# A minibinder for a DUF4262 domain-containing protein from Rhodovibrio

Target sequence: MDLEKIRSAILSNVEQHGWHIAGVNEDSRNGFPQYAYTVGFGDTLNHPEVIVIGLSHESAGMLLNAVGERIRQHGPLQTEARYTDLLSNGLGLSFVEAPEAKARDLMRFANWYYEAVGDRTDTRYDALQLVWPDADGLLPWEPGFDTRFNDLQPLLRDVQQPPTSSLH

Starting binder sequence: MARYRYRIEVYDVTDPENPRLVHRVEGTMRPSEAARLYWDLLLHYNLSLRGKRKYRARLEEVEEE

A model of the two together, with the target as the first chain:
Amino acid sequence: MDLEKIRSAILSNVEQHGWHIAGVNEDSRNGFPQYAYTVGFGDTLNHPEVIVIGLSHESAGMLLNAVGERIRQHGPLQTEARYTDLLSNGLGLSFVEAPEAKARDLMRFANWYYEAVGDRTDTRYDALQLVWPDADGLLPWEPGFDTRFNDLQPLLRDVQQPPTSSLH
Amino acid sequence: MARYRYRIEVYDVTDPENPRLVHRVEGTMRPSEAARLYWDLLLHYNLSLRGKRKYRARLEEVEEE
Repeated sequence: MDLEKIRSAILSNVEQHGWHIAGVNEDSRNGFPQYAYTVGFGDTLNHPEVIVIGLSHESAGMLLNAVGERIRQHGPLQTEARYTDLLSNGLGLSFVEAPEAKARDLMRFANWYYEAVGDRTDTRYDALQLVWPDADGLLPWEPGFDTRFNDLQPLLRDVQQPPTSSLH
Repeated sequence: MARYRYRIEVYDVTDPENPRLVHRVEGTMRPSEAARLYWDLLLHYNLSLRGKRKYRARLEEVEEE
């Protein structure tokens, strides 16, 4: 699908459904996993965009649509909360801030949307990463997290404290 | 690139006293591929079929043969 068809689909989906979901294939050059993200949450929900990394595009799309519906019905997500109401089995999902530089590098259709749609002087947007747990419900920063899940879901933000020292 | 044999099973646990196996897949793959497949199946059952049913999934490495 060429770029103009994609851009038209984004505009249509935001108008008709409140947001668009963009999928990005894995980058075999550096091993970065496939991912998907929302476009339009800022305009229609007054909420950061959401990116999820490591899942198939079909699964990511279903999950991001459920997130959008939850925000519409229950308001904004908090980054220090675990959400057990997105899956019917109660498994908890969490959200962390995606640094602006990382979001700019990854979320090119959101960049385009905020730069090209509307007559706005501030084209920045906020983003959150949806973080999914391992089979035992542990998040990547928790002790005992299953290493089989490590490579699928690089965290965009360091959730641990910065190093306490540097060597020169 | 190590590959191992994995089994993924999805159970309907809406009645927790009577879990019911509804899907099983088994194959040889990389650990990260198994983790992705596990989550794809779990999401399919709990988002696509999210009426009043609840599903759990298991991911096990199994012996060859």

The site on the target combines a helical stretch carrying Ser59, Met62 and Leu63, loops bearing Leu87 to Leu93 and Trp132 to Ala135, and a helical patch of Arg148, Phe149 and Leu152. The 65-residue binder lays its helix across this surface, with a loop and strands alongside.

All structures and effects on binding described here come from computational prediction, not from experiment. Each round mutates the template, meaning the best design so far, and is judged against it.

## The rim of the site

Round 1 makes the mutation S48G in the binder's helix, where Ser48 grazes the target's Met62. The predicted effect is neutral, and the template stays. Gly48 has no lasting contact, so the serine's touch probably matters little.

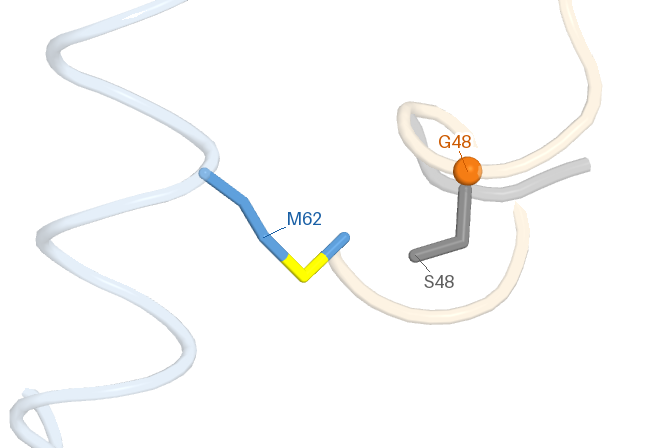
S48G beside the target's Met62, with the old side chain in gray, the new one in orange and target residues in blue. Only one of the repeated predictions is pictured each time, with dashes for its possible hydrogen bonds; a bond that most other predictions lack is treated as absent in the text.

Round 2 pairs K54E in the binder's loop with E61I in its third strand. Lys54 brushes the target's Ser88, and Glu61 brushes its Arg148. Together they have a negative predicted effect and are dropped. Glu54 rests against Asn89, but Ile61 makes no stable contact, and the binder's Leu43 leaves the target's Leu87. Removing an acid near an arginine may be costly, though either mutation could be responsible.

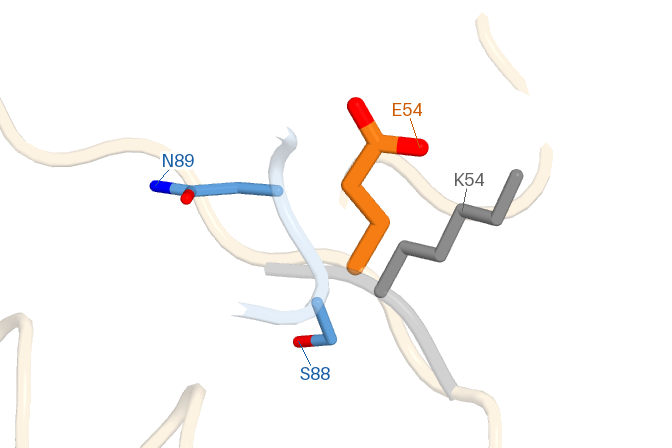
K54E with the target's Ser88 and Asn89.

Round 3 tries S32L early in the helix, where Ser32 lies against the target's Leu152. Predicted binding is essentially unchanged, so serine stays. Leu32 reaches Asp151 as well, and the binder's Asn46 gains a hydrogen bond to the backbone of the target's Asn89. The binder's Pro31 and Trp39, however, lose the target's Arg148 and Leu91, respectively. Gains and losses may cancel.

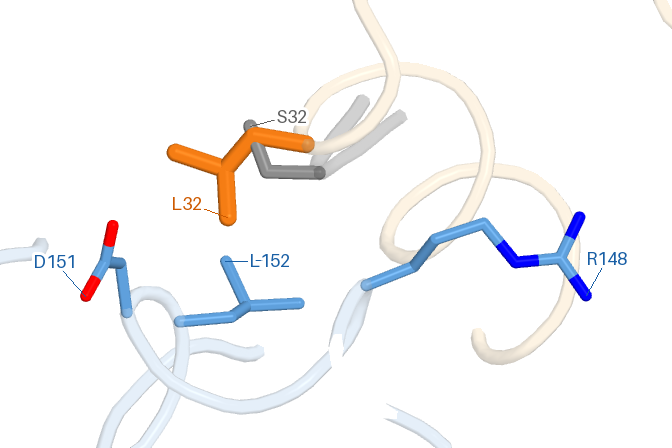
S32L with the target's Arg148, Asp151 and Leu152.

## Along the binder's helix

In round 4, A35I replaces an alanine that sits against the target's Phe149. The predicted effect is positive, and this design becomes the template. Ile35 contacts the target's Trp132, Arg148, Phe149 and Leu152, although the binder's Pro31 and Leu59 slip off Arg148. The branched hydrocarbon side chain probably fills a largely nonpolar hollow that a methyl group leaves partly empty.

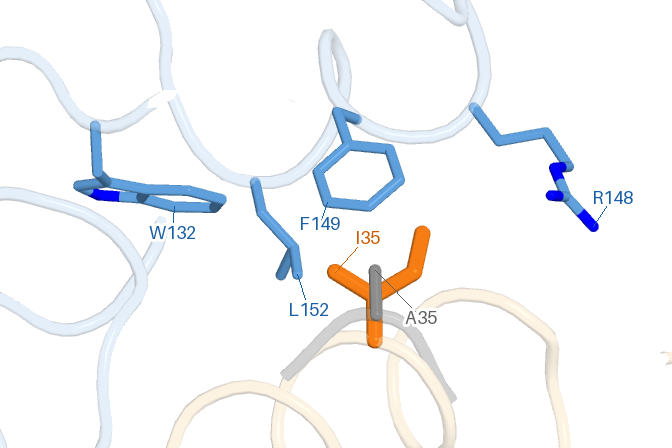
A35I among the target's Trp132, Arg148, Phe149 and Leu152.

Round 5 repeats S48G on the new template, in which Ser48 has no persistent target contact. The predicted effect is negligible, and the mutation is set aside. Gly48 is equally detached, consistent with a peripheral position.

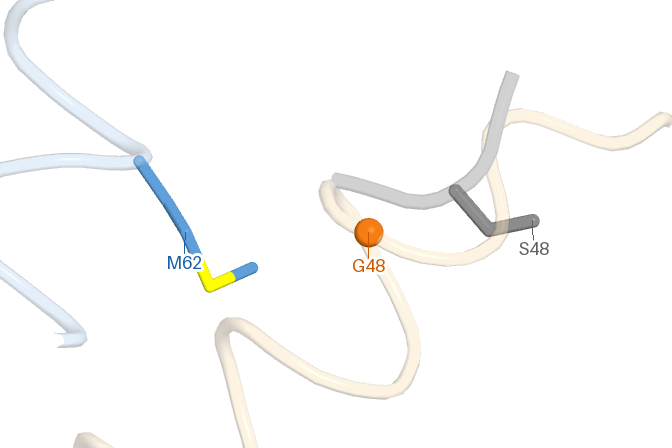
S48G near the target's Met62.

Round 6 introduces L42R, replacing a leucine in light contact with the target's Asn89 and Leu91. Here the predicted effect is strongly negative, and leucine is retained. The model cannot place this binder reliably, so there are no new contacts to read. Plausibly, a long, charged side chain fits poorly so close to the nonpolar Leu91.

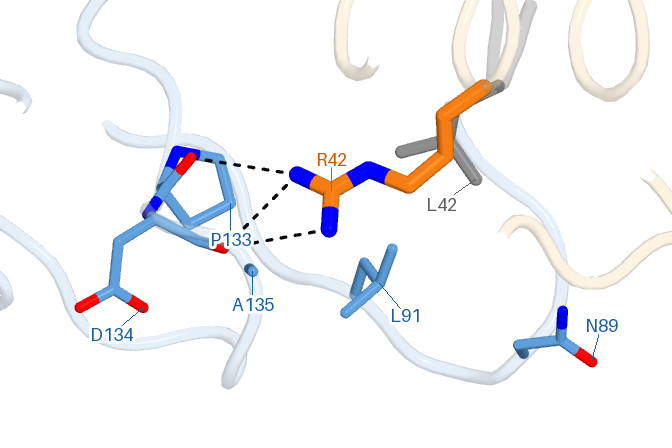
L42R with the target's Asn89, Leu91, Pro133, Asp134 and Ala135.

Round 7 lengthens an acid with D40E. The binder's Asp40 hydrogen-bonds to the target's Ser56 and Ser59. The mutation is rejected, its predicted effect being negative. Glu40 loses these bonds and approaches the like charge of the target's Glu58. A new salt bridge between the binder's Arg36 and the target's Glu26 apparently cannot compensate. The extra methylene probably carries the carboxylate past its serine partners.

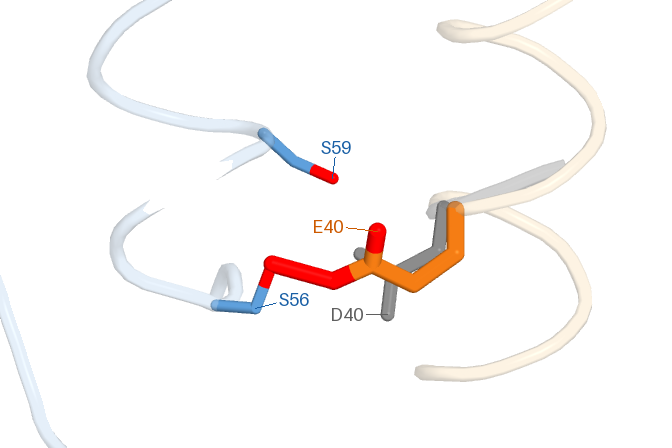
D40E with the target's Ser56 and Ser59.

Round 8 combines R36Y and D40N. Arg36 hydrogen-bonds to the backbone of the target's Gly54 and leans on Ser56, while Asp40 holds Ser56 and Ser59. The pair has a negative predicted effect, and the template stands. Tyr36 trades the Gly54 bond for one to the target's Gln34 and lies against Leu55, Ser56 and Leu152. Asn40 still bonds to both serines and adds the backbone of Ser56. Elsewhere the packing shifts, with the binder's Ile35 losing the target's Trp132 and its Ser32 losing Leu152. The cost could lie in that shift, the missing Gly54 bond or the removal of the charge at position 40.

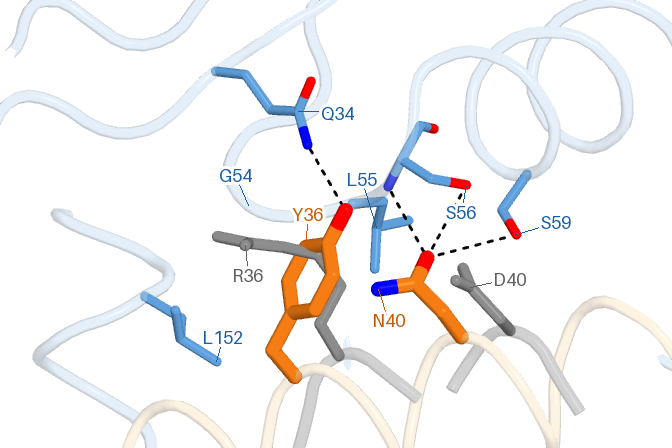
R36Y and D40N with the target's Gln34, Gly54, Leu55, Ser56, Ser59 and Leu152.

Round 9 changes the same arginine alone with R36Q, again at the contacts with the target's Gly54 and Ser56. The predicted effect is neutral, and arginine remains. Gln36 gives up Ser56 but preserves the bond to the Gly54 backbone, suggesting that a flexible hydrogen-bond donor suffices without a positive charge.

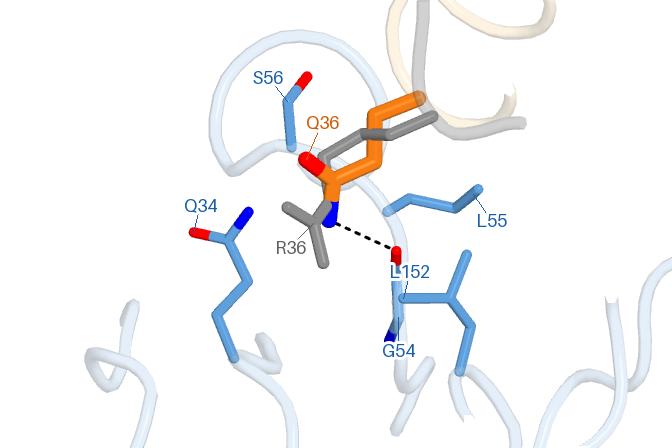
R36Q with the target's Gln34, Gly54, Leu55, Ser56 and Leu152.

## The helix with its neighboring loop and strands

Round 10 brings together L43E and Y55S. Leu43 presses on the target's Ser59 and Leu87, and the backbone of Tyr55, in the third strand, bonds to the target's Asn89. A large negative effect is predicted, and neither is kept. No trustworthy arrangement of the complex emerges. Burying a carboxylate against Leu87 would be expensive, but losing the tyrosine ring could also unsettle the binder's fold.

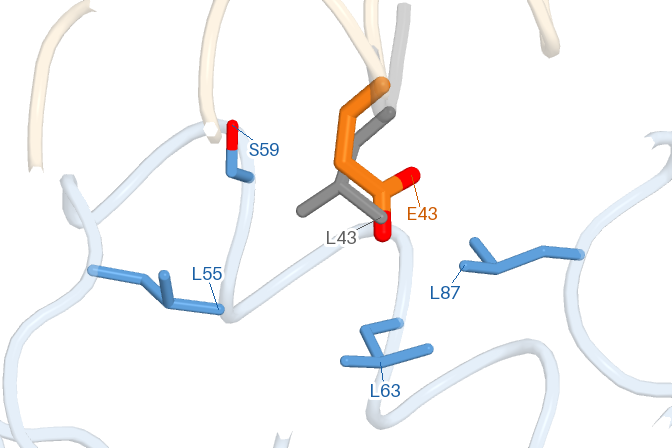
L43E with the target's Leu55, Ser59, Leu63 and Leu87.

Round 11 tests L42V with K54P. Leu42 skims the target's Asn89 and Leu91, and Lys54 now rests on Asn89. The predicted effect is positive, and both mutations enter the template. Val42 lightly touches Leu87 as well as the same neighbors, while Pro54 maintains the Asn89 contact. Such small differences do not explain the gain. Valine may fit a confined space better, or proline may stiffen the loop, and neither is tested alone.

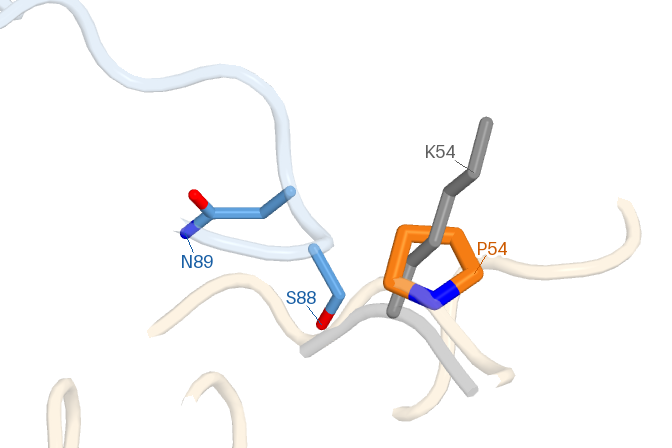
K54P with the target's Ser88 and Asn89.

Round 12 makes T28I in the second strand and A57V in the third, where neither original residue has a lasting target contact. This pair is carried forward with a positive predicted effect. The new side chains also stay clear of the target, but the binder's Glu61 forms a salt bridge with the target's Arg148. Isoleucine and valine suit β-strands and may firm up the scaffold, though the contribution of each is unknown.

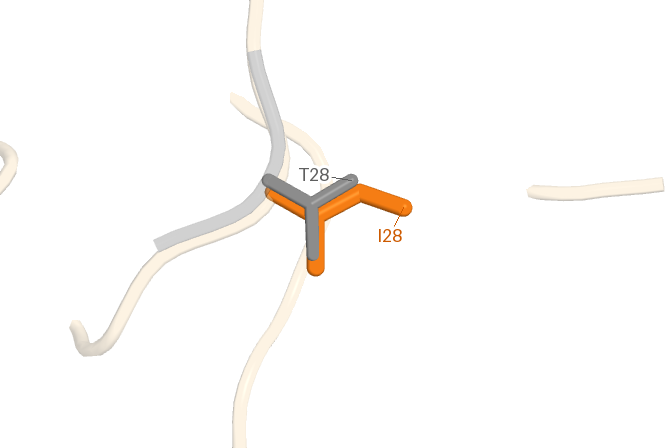
T28I, with no target residue near enough to be drawn.

Round 13 joins I35L to R53A. Ile35 nestles among the target's Trp132, Arg148, Phe149 and Leu152, and the backbone of Arg53 bonds to its Ser88. The predicted effect is sharply negative, so the template is unchanged. Ala53 keeps the backbone bond, but Leu35 reaches only Arg148 and Phe149. The binder's Ser32, Pro54 and Leu59 also lose contacts. Leucine branches farther from the backbone than isoleucine and may fit the hollow less well, although R53A could share the blame.

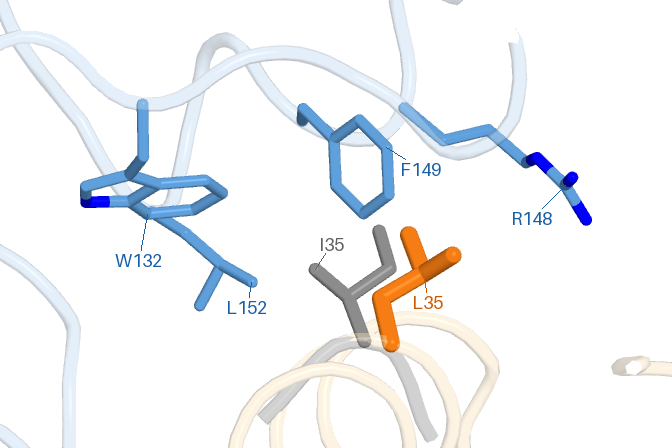
I35L among the target's Trp132, Arg148, Phe149 and Leu152.

Round 14 applies S48A to a serine that again just reaches the target's Met62. No appreciable effect is predicted, and serine stays. Ala48 makes the same faint contact, so the three small residues tried here seem interchangeable.

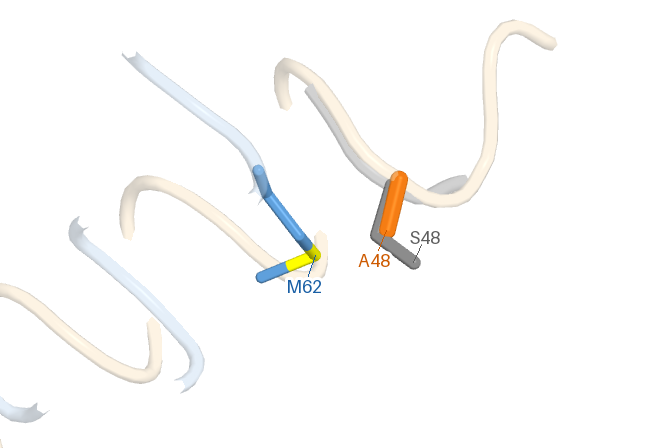
S48A beside the target's Met62.

Round 15 couples L47E with Y55F. Leu47 lies against the target's Met62, Leu63, Ala66 and Leu87, while the Tyr55 backbone bonds to its Asn89. With a negative predicted effect, the pair is discarded. Glu47 holds none of leucine's contacts, and Phe55 merely brushes Asn89. The binder's Pro31 and Leu59 gain contacts, but Ile35 and Leu43 lose some. A charge probably suits this nonpolar patch poorly, though the lost Asn89 bond may matter too.

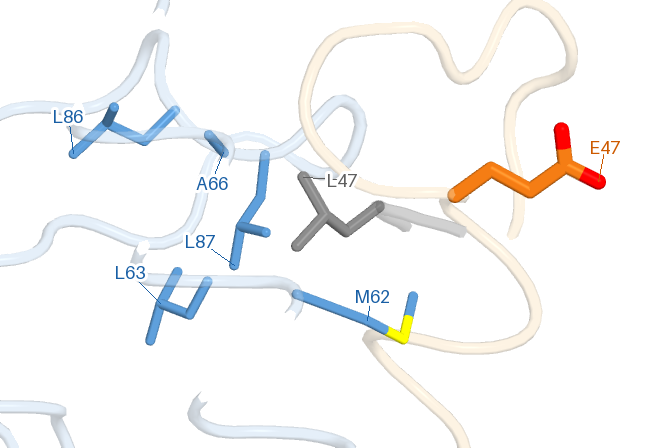
L47E with the target's Met62, Leu63, Ala66, Leu86 and Leu87.

Round 16 makes Y38F and V42Y. Tyr38 covers the target's Ala135 and Phe149, and Val42 lightly meets its Leu87 and Leu91. The predicted effect is strongly negative, and both are rejected. Phe38 exchanges Phe149 for Leu91, while Tyr42 presses on both leucines and bonds to the backbone of the target's Ser88. Meanwhile the binder's Trp39 loses its hydrogen bond to the target's Pro133 backbone, and Asn46 loses bonds to the backbones of Ser88 and Asn89. Crowding at position 42 would fit the arginine result, but the missing Tyr38 hydroxyl may also contribute.

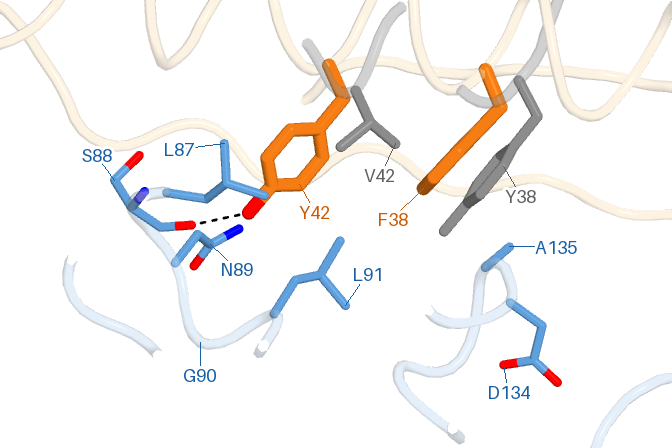
V42Y and Y38F with the target's Leu87 to Leu91, Asp134 and Ala135.

Round 17 tries H23K in the second strand and K52G in the loop, replacing residues with no persistent hold on the target. The predicted effect is neutral, and the template stays. Lys23 remains apart and Gly52 only grazes the target's Ser88, so both positions appear peripheral.

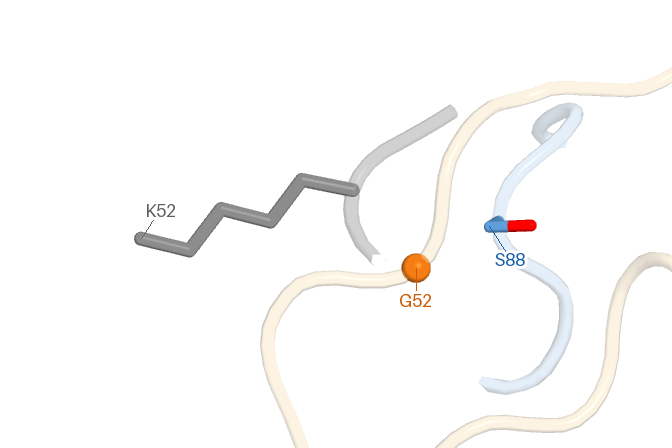
K52G near the target's Ser88.

## The interface as a whole

The best design is the template from round 12, carrying T28I, A35I, L42V, K54P and A57V. It is predicted to bind far better than the starting design, and its interface is modelled with confidence.

Final binder sequence: MARYRYRIEVYDVTDPENPRLVHRVEGIMRPSEAIRLYWDLVLHYNLSLRGKRPYRVRLEEVEEE

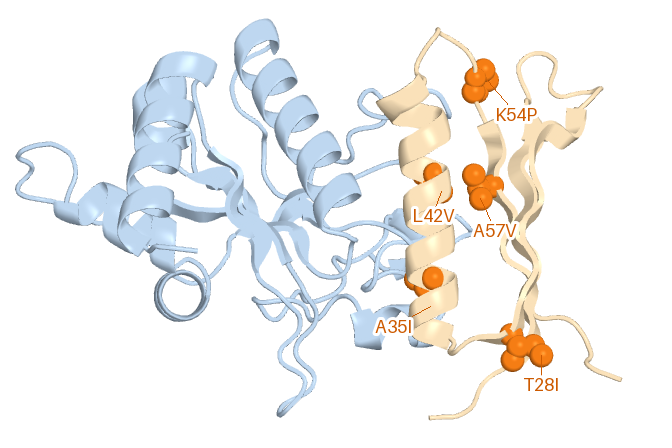
The final complex, with the target in pale blue, the binder in pale orange and the side chains that differ from the start as orange spheres.

The predictions favor a binder helix with a closely fitted nonpolar face. Isoleucine at position 35 fills the hollow by the target's Trp132, Phe149 and Leu152, and leucines at 43 and 47 cover the patch around its Leu63 and Leu87. The binder's Tyr38 and Trp39 supply aromatic packing, although Trp39 is never varied. Position 42 appears to prefer a compact nonpolar residue.

Around this core, the favored polar groups are a short acid at 40 for the target's Ser56 and Ser59, and a flexible donor at 36 for its Gly54 backbone. The binder's Asn46 and the backbone at 53 and 55 hold the target's Ser88 and Asn89, while Glu61 pairs with its Arg148. Proline at 54 and β-branched residues at 28 and 57 accompany predicted gains, though only in pairs. Positions 23, 32, 48 and 52 tolerate the changes tried.

The predictions argue against arginine at 42 and glutamate at 40. Less certainly, because each comes with a second mutation, they disfavor acids at 43 and 47, leucine at 35 and a bulky ring at 42.